Target, a Sel1 repeat family protein from Bacteroidota: MTLDQFNQSLTQAQPPADVHPVLQALWYDANGNWAHAHEIAQSQEGNQPYDHLHAYLHRKEGDRFNANYWYRRAGATFFNGSLDEEWKQLVQNYCRG

Starting antibody Fv, heavy and light variable domains: VH: EVKLQESGPGLVAPSQSLSITCTVSGFSLTSYIVNWVRQPPGKGLEWLGMIYPSGGKYYNSALKSRLSISKDNSKSQVFLKMNSLQTDDTARYYCARDELLDGRRVIGYWGQGTSVTVSS VL: DIELTQSPASLAVSLGQRATISCRASKSDDFLIFSLIFWYQQKPGQPPKLLIYLTSNRASGVPDRFWGSGSGTDFTLNIHPVEEEDAATYYCQHQFLETSTFGAGTKLEIK

Structure prediction before any mutation:
């Protein structure tokens, strides 16, 4: 799935079916469904992509302690930028091109 | 059932600070995002910012340096503070709660708003 | 941040005719922005009321004579047939992640 295809999917009734679950979580997050995105992040604790998503979601809600915990678990530094910038970076990890 | 009610000072002098309280009922501030939106007389809506259930805060980038949003979950109150008021900050100020429609976030519930006039 | 340009600023329409209100998004954020469009109705002395979410979905209780459409950067709210109770100001809104922007509004008057 290309980045443009993913962007077009954001108004569809459901996330794209044939993509990584973290990309589906980022679809829910973009639509304001933090809780569903967080459920996906929790479904595979210890898996690097899911732990990075988990960190991002806690940063987004303002839970700095949990965000820092999950960034460390993911082997990533605490992101220094806007939420939009981190969302875009995470989405691009799962898009072709 | 879901209700939001704004309470503010009515009249404020230029260069002073504005403080508005949004008192909510019918839902918990630990579960919903609350937005602040203003509307100058005879003009359009301007989104000011929002606060997450856990306390994360985000602001209109043009106004960010003058805005502060906070809340007290136990009192069911959300607070808006705006510094360095000018006459063009005269507006009706709304608090409004998000909801999910088909899993998508919208601003679904609005208070009646409170009028604030900035004048000497 | 995204900017929303609504046109016209005001519109006068006869009962039973069609009103068309435009919202154009102009922004450099590369890949997401435009399809997350919402429409609100505001009558004098009242807070705004959600009509349309995500370009074309009607909120609960909104009559079929209201519909939204659009793609790319160009979006419309349509009202047909226009009724007396539709005299109001209509706002488009874009909401993505932690940012939200309203258009300047379009006032609909009944001739």
């Amino acid at each position: 799935m290309t980045l443009d295809q993913f962007n077009q999917s954001l108004t569809q009734a459901q996330p794209p079916a044939d993509v990584h679950p973290v990309l589906q979580a980022l679809w829910y997050d973009a639509n304001g469904n933090w809780a569903h995105a967080h459920e996906i992040a929790q479904s595979q604790e210890g898996n690097q992509p899911y732990d990075h998503l988990h960190a991002y979601l806690h940063r987004k809600e303002g839970d700095r302690f949990n965000a820092n915990y999950w960034y460390r678990r993911a082997g990533a530094t605490f992101f220094n930028g806007s939420l939009d910038e981190e969302w875009k970076q995470l989405v691009q990890n799962y898009c072709r091109g | 059932e879901v209700k939001l009610q704004e309470s503010g000072p009515g009249l404020v002098a230029p260069s002073q600070s504005l403080s508005i309280t949004c008192t909510v009922s019918g839902f918990s501030l630990t579960s919903y995002i609350v937005n602040w939106v203003r509307q100058p007389p005879g003009k359009g809506l301007e989104w000011l910012g929002m606060i997450y259930p856990s306390g994360g805060k985000y602001y209109n980038s043009a106004l960010k340096s003058r805005l502060s949003i906070s809340k007290d979950n136990s009192k069911s109150q959300v607070f808006l503070k705006m510094n360095s008021l000018q006459t063009d900050d005269t507006a009706r100020y709304y608090c409004a709660r998000d909801e999910l429609l088909d899993g998508r976030r919208v601003i679904g519930y609005w208070g009646q708003g409170t009028s604030v006039t900035v004048s000497s | 941040d995204i900017e929303l340009t609504q046109s016209p600023a005001s519109l006068a329409v006869s009962l039973g005719q069609r009103a068309t209100i435009s919202c154009r998004a102009s922004k450099s954020d590369d890949f997401l922005i435009f399809s997350l469009i919402f429409w609100y109705q505001q009558k004098p002395g009242q807070p705004p009321k959600l009509l349309i979410y995500l370009t074309s979905n009607r909120a609960s209780g909104v009559p079929d004579r209201f519909w939204g459409s659009g793609s790319g950067t160009d979006f419309t709210l349509n009202i047909h047939p226009v009724e007396e109770e539709d005299a109001a100001t209509y706002y488009c809104q874009h909401q993505f992640l932690e940012t939200s922007t309203f258009g300047a509004g379009t006032k609909l008057e009944i001739k």

The site spans target helices carrying Asn7, Asn31, Lys60, Glu61, Asp84 and Trp87, together with neighbouring loops. At the start, heavy CDR-H2 lies against Lys60 and Glu61, heavy CDR-H3 meets Asn31 to Asn33, and light CDR-L1 and CDR-L3 gather around Trp87. Residues labelled heavy or light are the antibody's, all others are the target's, and numbering is sequential along each chain.

All structures and binding effects here are computed from modelled interfaces, not measured. Each mutant is built on and compared with the reference, the best design up to that point.

For binding to the target, light Phe96Leu is predicted to be strongly detrimental. The CDR-L3 phenylalanine packs against Ala30 and Trp87, whereas the leucine mutant has no reliable pose. The smaller side chain may be unable to replace the ring's broad contact. The starting design remains the reference.

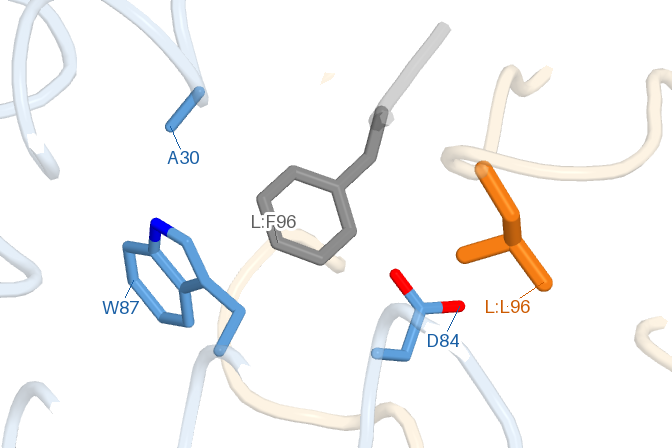
Light Phe96Leu beside target Ala30, Asp84 and Trp87, with the old side chain gray, the new one orange and target residues blue. Here and below, any dashes link polar atoms that lie close in one sampled model; the discussion ignores those that don't recur across predictions.

With light Ser35Pro, Leu36Met and Phe96Lys together, predicted binding improves. In CDR-L1, light Pro35 rests on Thr11 and light Met36 on Ala30, where the old residues only brush the target. Light Lys96 trades packing on Ala30 and Trp87 for a salt bridge with Asp84, and light Phe34 now meets Trp87, though a few contacts elsewhere lapse. Closer packing and charge pairing could both help, but their shares cannot be separated. This mutant becomes the reference.

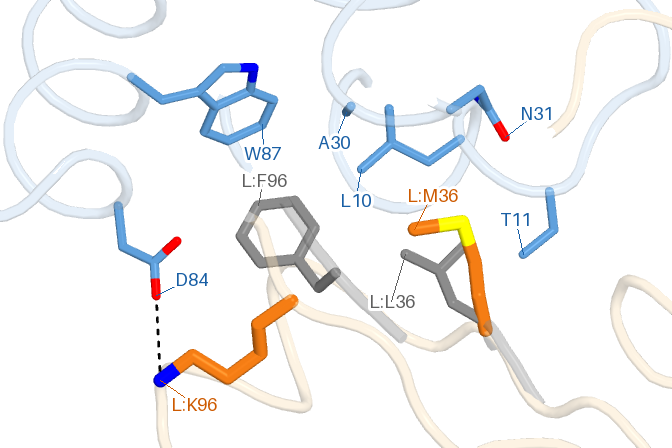
Light Phe96Lys and Leu36Met with target Leu10, Thr11, Ala30, Asn31, Asp84 and Trp87.

The takeaway for heavy Arg104Tyr is that modelled binding deteriorates sharply. This CDR-H3 arginine hydrogen-bonds to Asn31 and the backbone of Leu10 and Gln12, while lying against Trp27 and Asn31. Tyrosine yields no dependable pose, probably because a rigid ring with one hydroxyl cannot reproduce that network.

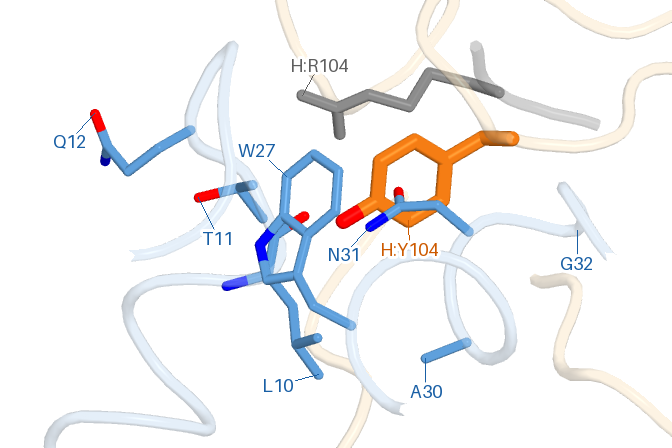
Heavy Arg104Tyr overlaid on the reference pose, near target Leu10, Gln12, Trp27 and Asn31.

The light Lys96Glu form of the binder is expected to grip the target far less tightly. The mutation puts an acid where lysine pairs with Asp84, and the complex can no longer be modelled with confidence. Repulsion between the carboxylates is a likely cause.

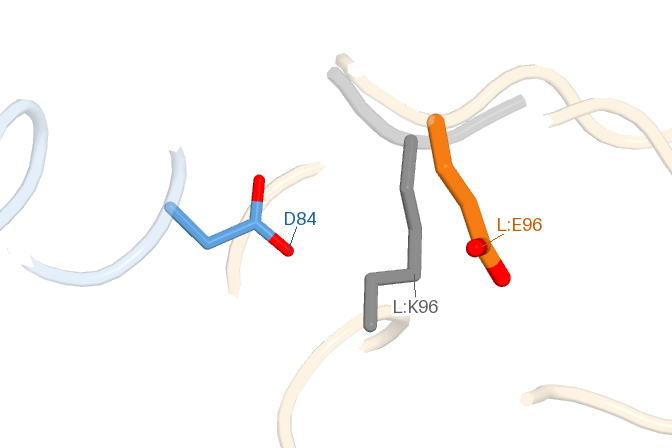
Light Lys96Glu and target Asp84.

With light Ile33Leu in place, the binder is predicted to bind much worse. The CDR-L1 isoleucine sits against Asn7 and Trp87, and its isomer gives no convincing pose. Size and hydrophobicity hardly change, so the position of the branch may matter to the fit or the loop's shape.

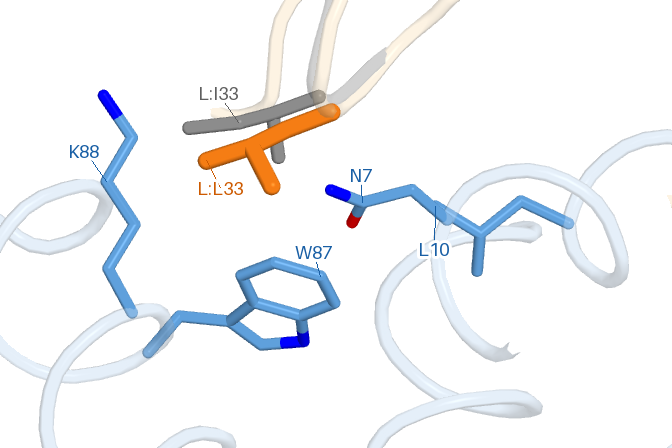
Light Ile33Leu among target Asn7, Leu10, Trp87 and Lys88.

Heavy Leu100Val is strongly detrimental to computed binding. The CDR-H3 leucine leans on Asn33, and with valine the binder's placement becomes uncertain. The shorter side chain may fall short of the target, although that contact alone hardly explains so large an effect.

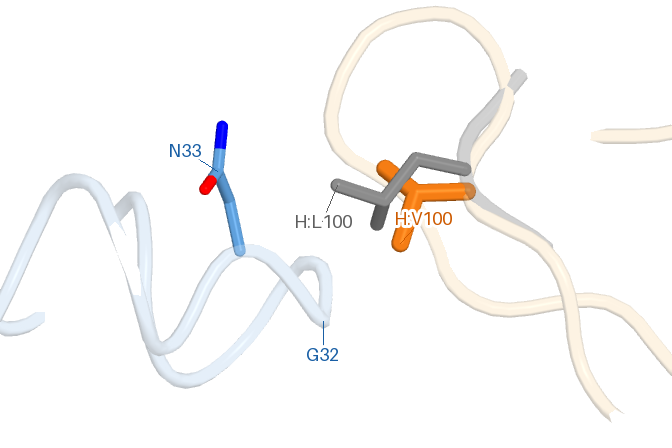
Heavy Leu100Val next to target Gly32 and Asn33.

With heavy Ser54Arg, predicted binding improves greatly. The CDR-H2 serine touches and hydrogen-bonds to Glu61. Arginine still packs there, makes a backbone-to-backbone hydrogen bond with it, and reaches on to form a salt bridge with Asp63. A long, positive side chain appears well matched to this acidic patch. Heavy Gly55 also bonds to the Glu61 backbone and light Met36 gains Leu10, while light Lys96 now rests on Asp84 without a salt bridge. This mutant is the new reference.

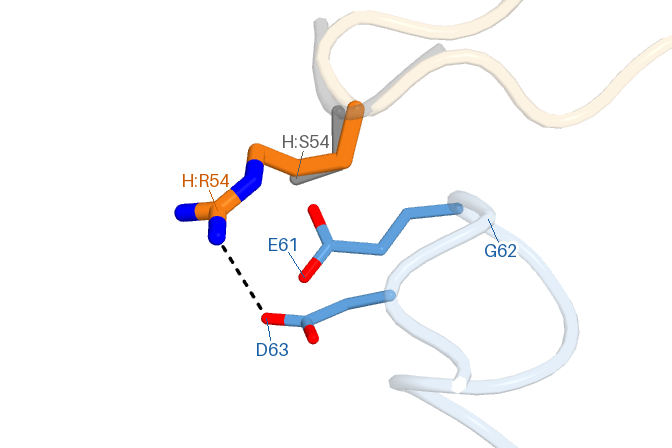
Heavy Ser54Arg with target Glu61, Gly62 and Asp63.

For heavy Ile107Met, the takeaway is that computed binding deteriorates. Neither side chain at this CDR-H3 position touches the target consistently. Light Met36 loses its contact with Leu10, which suggests an indirect effect on how the loops sit.

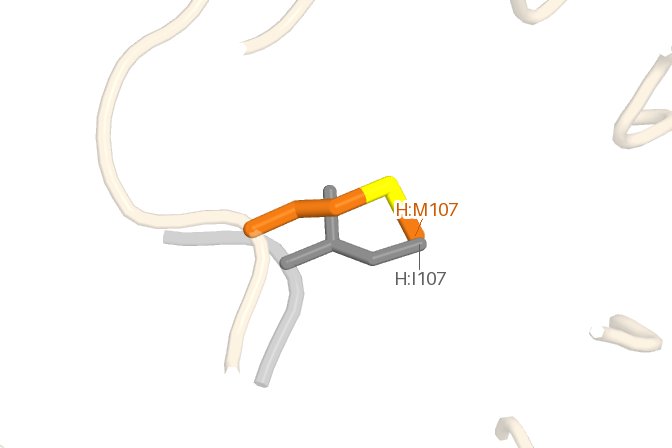
Heavy Ile107Met, with no target residue close enough to draw.

The form carrying heavy Tyr52Lys, light Phe34Gln and light Leu97Tyr is expected to grip much less tightly. In the reference, heavy Tyr52 covers Lys60 and Glu61, and light Phe34 only grazes Asn7, Leu10 and Thr11. Light Leu97 nestles against Leu83, Asp84 and Trp87, its backbone hydrogen-bonded to Asp84. The mutant has no trustworthy pose. A lysine facing Lys60 or crowding by the new tyrosine could contribute, but no single mutation can be blamed.

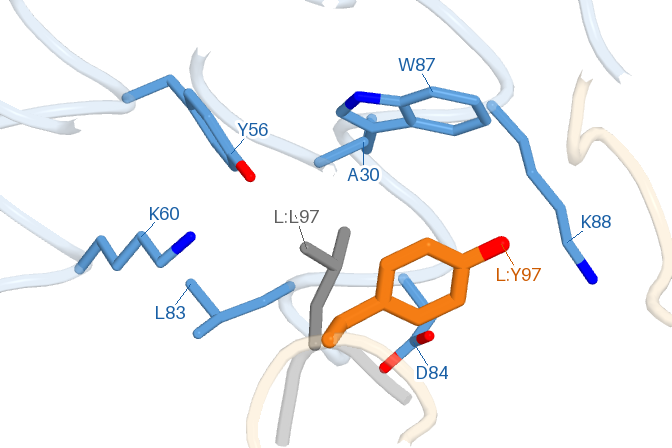
Light Leu97Tyr overlaid on the reference pose, near target Lys60, Leu83, Asp84 and Trp87.

With light Phe34Asp in place, the binder plausibly binds worse, according to the prediction. Phenylalanine skims Asn7, Leu10 and Thr11, while aspartate skims only Asn7, and the light Leu97 backbone bond to Asp84 disappears. A charge with no partner may sit poorly at this uncharged patch.

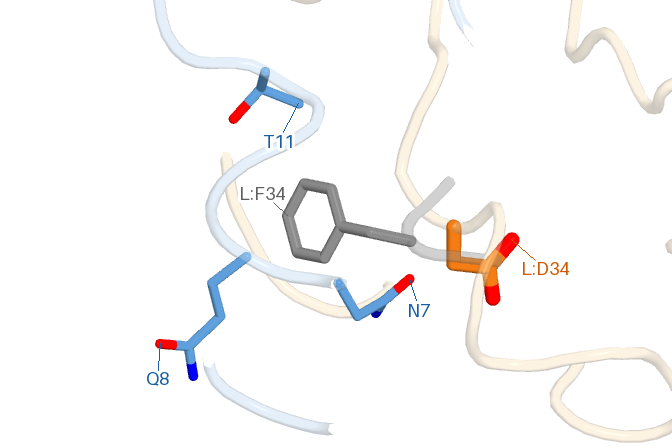
Light Phe34Asp beside target Asn7, Gln8 and Thr11.

For target binding, heavy Arg104Met is predicted to be highly detrimental. Methionine is long and flexible but cannot donate arginine's side-chain hydrogen bonds, and no credible pose emerges. Taken with the tyrosine result, this suggests that the surface around Leu10, Gln12 and Asn31 needs the guanidinium group as well as reach.

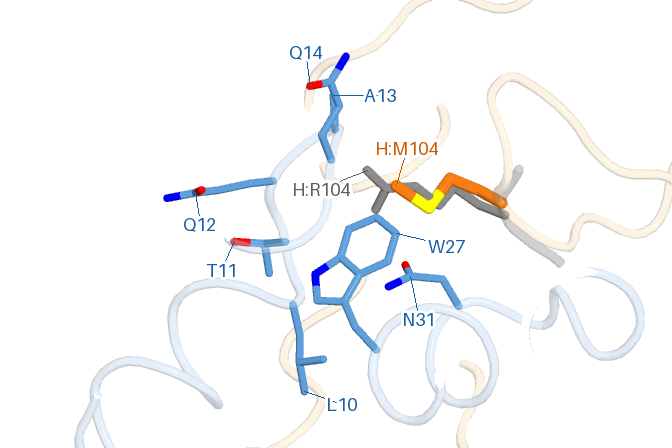
Heavy Arg104Met with target Leu10, Gln12, Trp27 and Asn31.

With light Phe34Ile, modelled binding is essentially unaffected. Isoleucine packs on Asn7, Gln8 and Thr11, more closely than the ring does. The light Leu32 backbone gains a hydrogen bond to Asn7, while that of light Glu98 loses one to Asp84, and these shifts may cancel. The position seems to accept either hydrophobic shape, and the reference keeps phenylalanine.

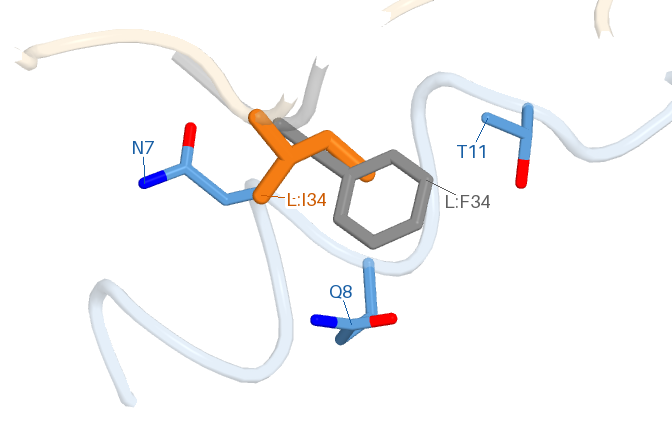
Light Phe34Ile beside target Asn7, Gln8 and Thr11.

The takeaway for heavy Arg54His is that predicted binding deteriorates steeply. Histidine touches Glu61 and Asp63 and hydrogen-bonds to Glu61, but the Asp63 salt bridge and the backbone pairing with Glu61 are gone. Light Glu98 also loses its backbone bond to Asp84, and a restored light Lys96 salt bridge does not compensate. Histidine is probably too short and too weakly charged here.

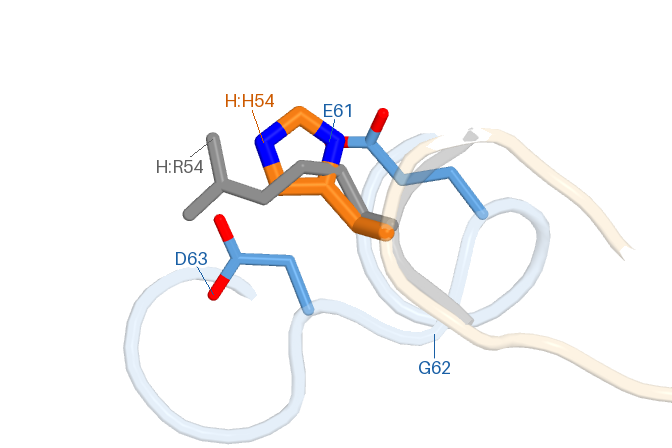
Heavy Arg54His with target Glu61, Gly62 and Asp63.

The heavy Arg54Tyr form is computed to hold the target far less tightly. Tyrosine preserves the backbone pairing and the packing on Glu61 and Asp63, but not the salt bridge. Light Lys96 and Glu98 shift as they do with histidine, and light Met36 leaves Leu10. Since serine, histidine and tyrosine all trail arginine, its charge pairing with Asp63 is the likely advantage.

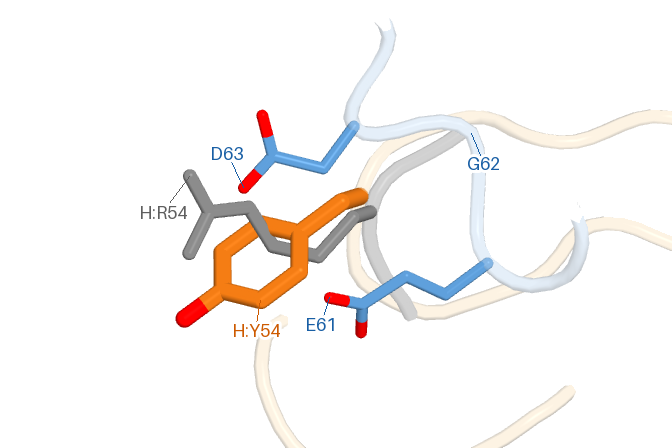
Heavy Arg54Tyr with target Glu61, Gly62 and Asp63.

With light Ser100Thr in place, the binder is predicted to bind better. Neither residue at this CDR-L3 position makes lasting contact with the target, so the contacts do not explain the gain. The added methyl group may steady the loop. This mutant becomes the reference.

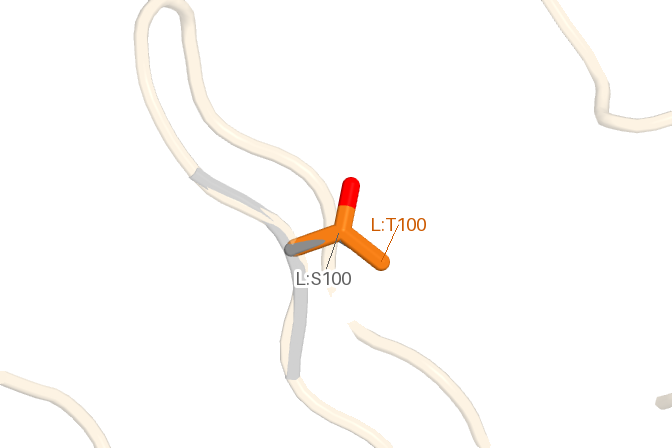
Light Ser100Thr, with no target residue close enough to draw.

The best design overall carries heavy Ser54Arg and light Ser35Pro, Leu36Met, Phe96Lys and Ser100Thr. Its interface is modelled with confidence, and its predicted binding is far better than that of the start.

Final sequence: VH: EVKLQESGPGLVAPSQSLSITCTVSGFSLTSYIVNWVRQPPGKGLEWLGMIYPRGGKYYNSALKSRLSISKDNSKSQVFLKMNSLQTDDTARYYCARDELLDGRRVIGYWGQGTSVTVSS VL: DIELTQSPASLAVSLGQRATISCRASKSDDFLIFPMIFWYQQKPGQPPKLLIYLTSNRASGVPDRFWGSGSGTDFTLNIHPVEEEDAATYYCQHQKLETTTFGAGTKLEIK

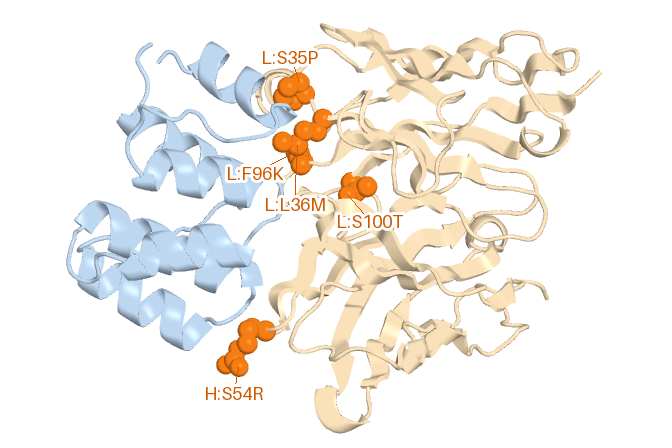
The final complex, with the target pale blue, the binder pale orange and side chains that differ from the start as orange spheres.

Against this target, the predictions favor arginine at heavy 54 to pair with Asp63, and at heavy 104 to hydrogen-bond with Asn31 and the Leu10 and Gln12 backbone. They also favor keeping the shapes of light Ile33 on Trp87 and heavy Leu100 on Asn33. Heavy Tyr52 and Tyr58 at Lys60, and light Leu97 at Leu83 and Trp87, contribute further contacts but are not tested alone. Lysine at light 96 beside Asp84 is favored in combination with light Pro35 and Met36, and light 34 accepts phenylalanine or isoleucine. Away from the contacts, threonine is preferred at light 100 and isoleucine at heavy 107. The predictions argue against acids at light 34 or 96, leucine at light 96, uncharged replacements for either arginine, and assuming that a conservative hydrophobic swap is harmless.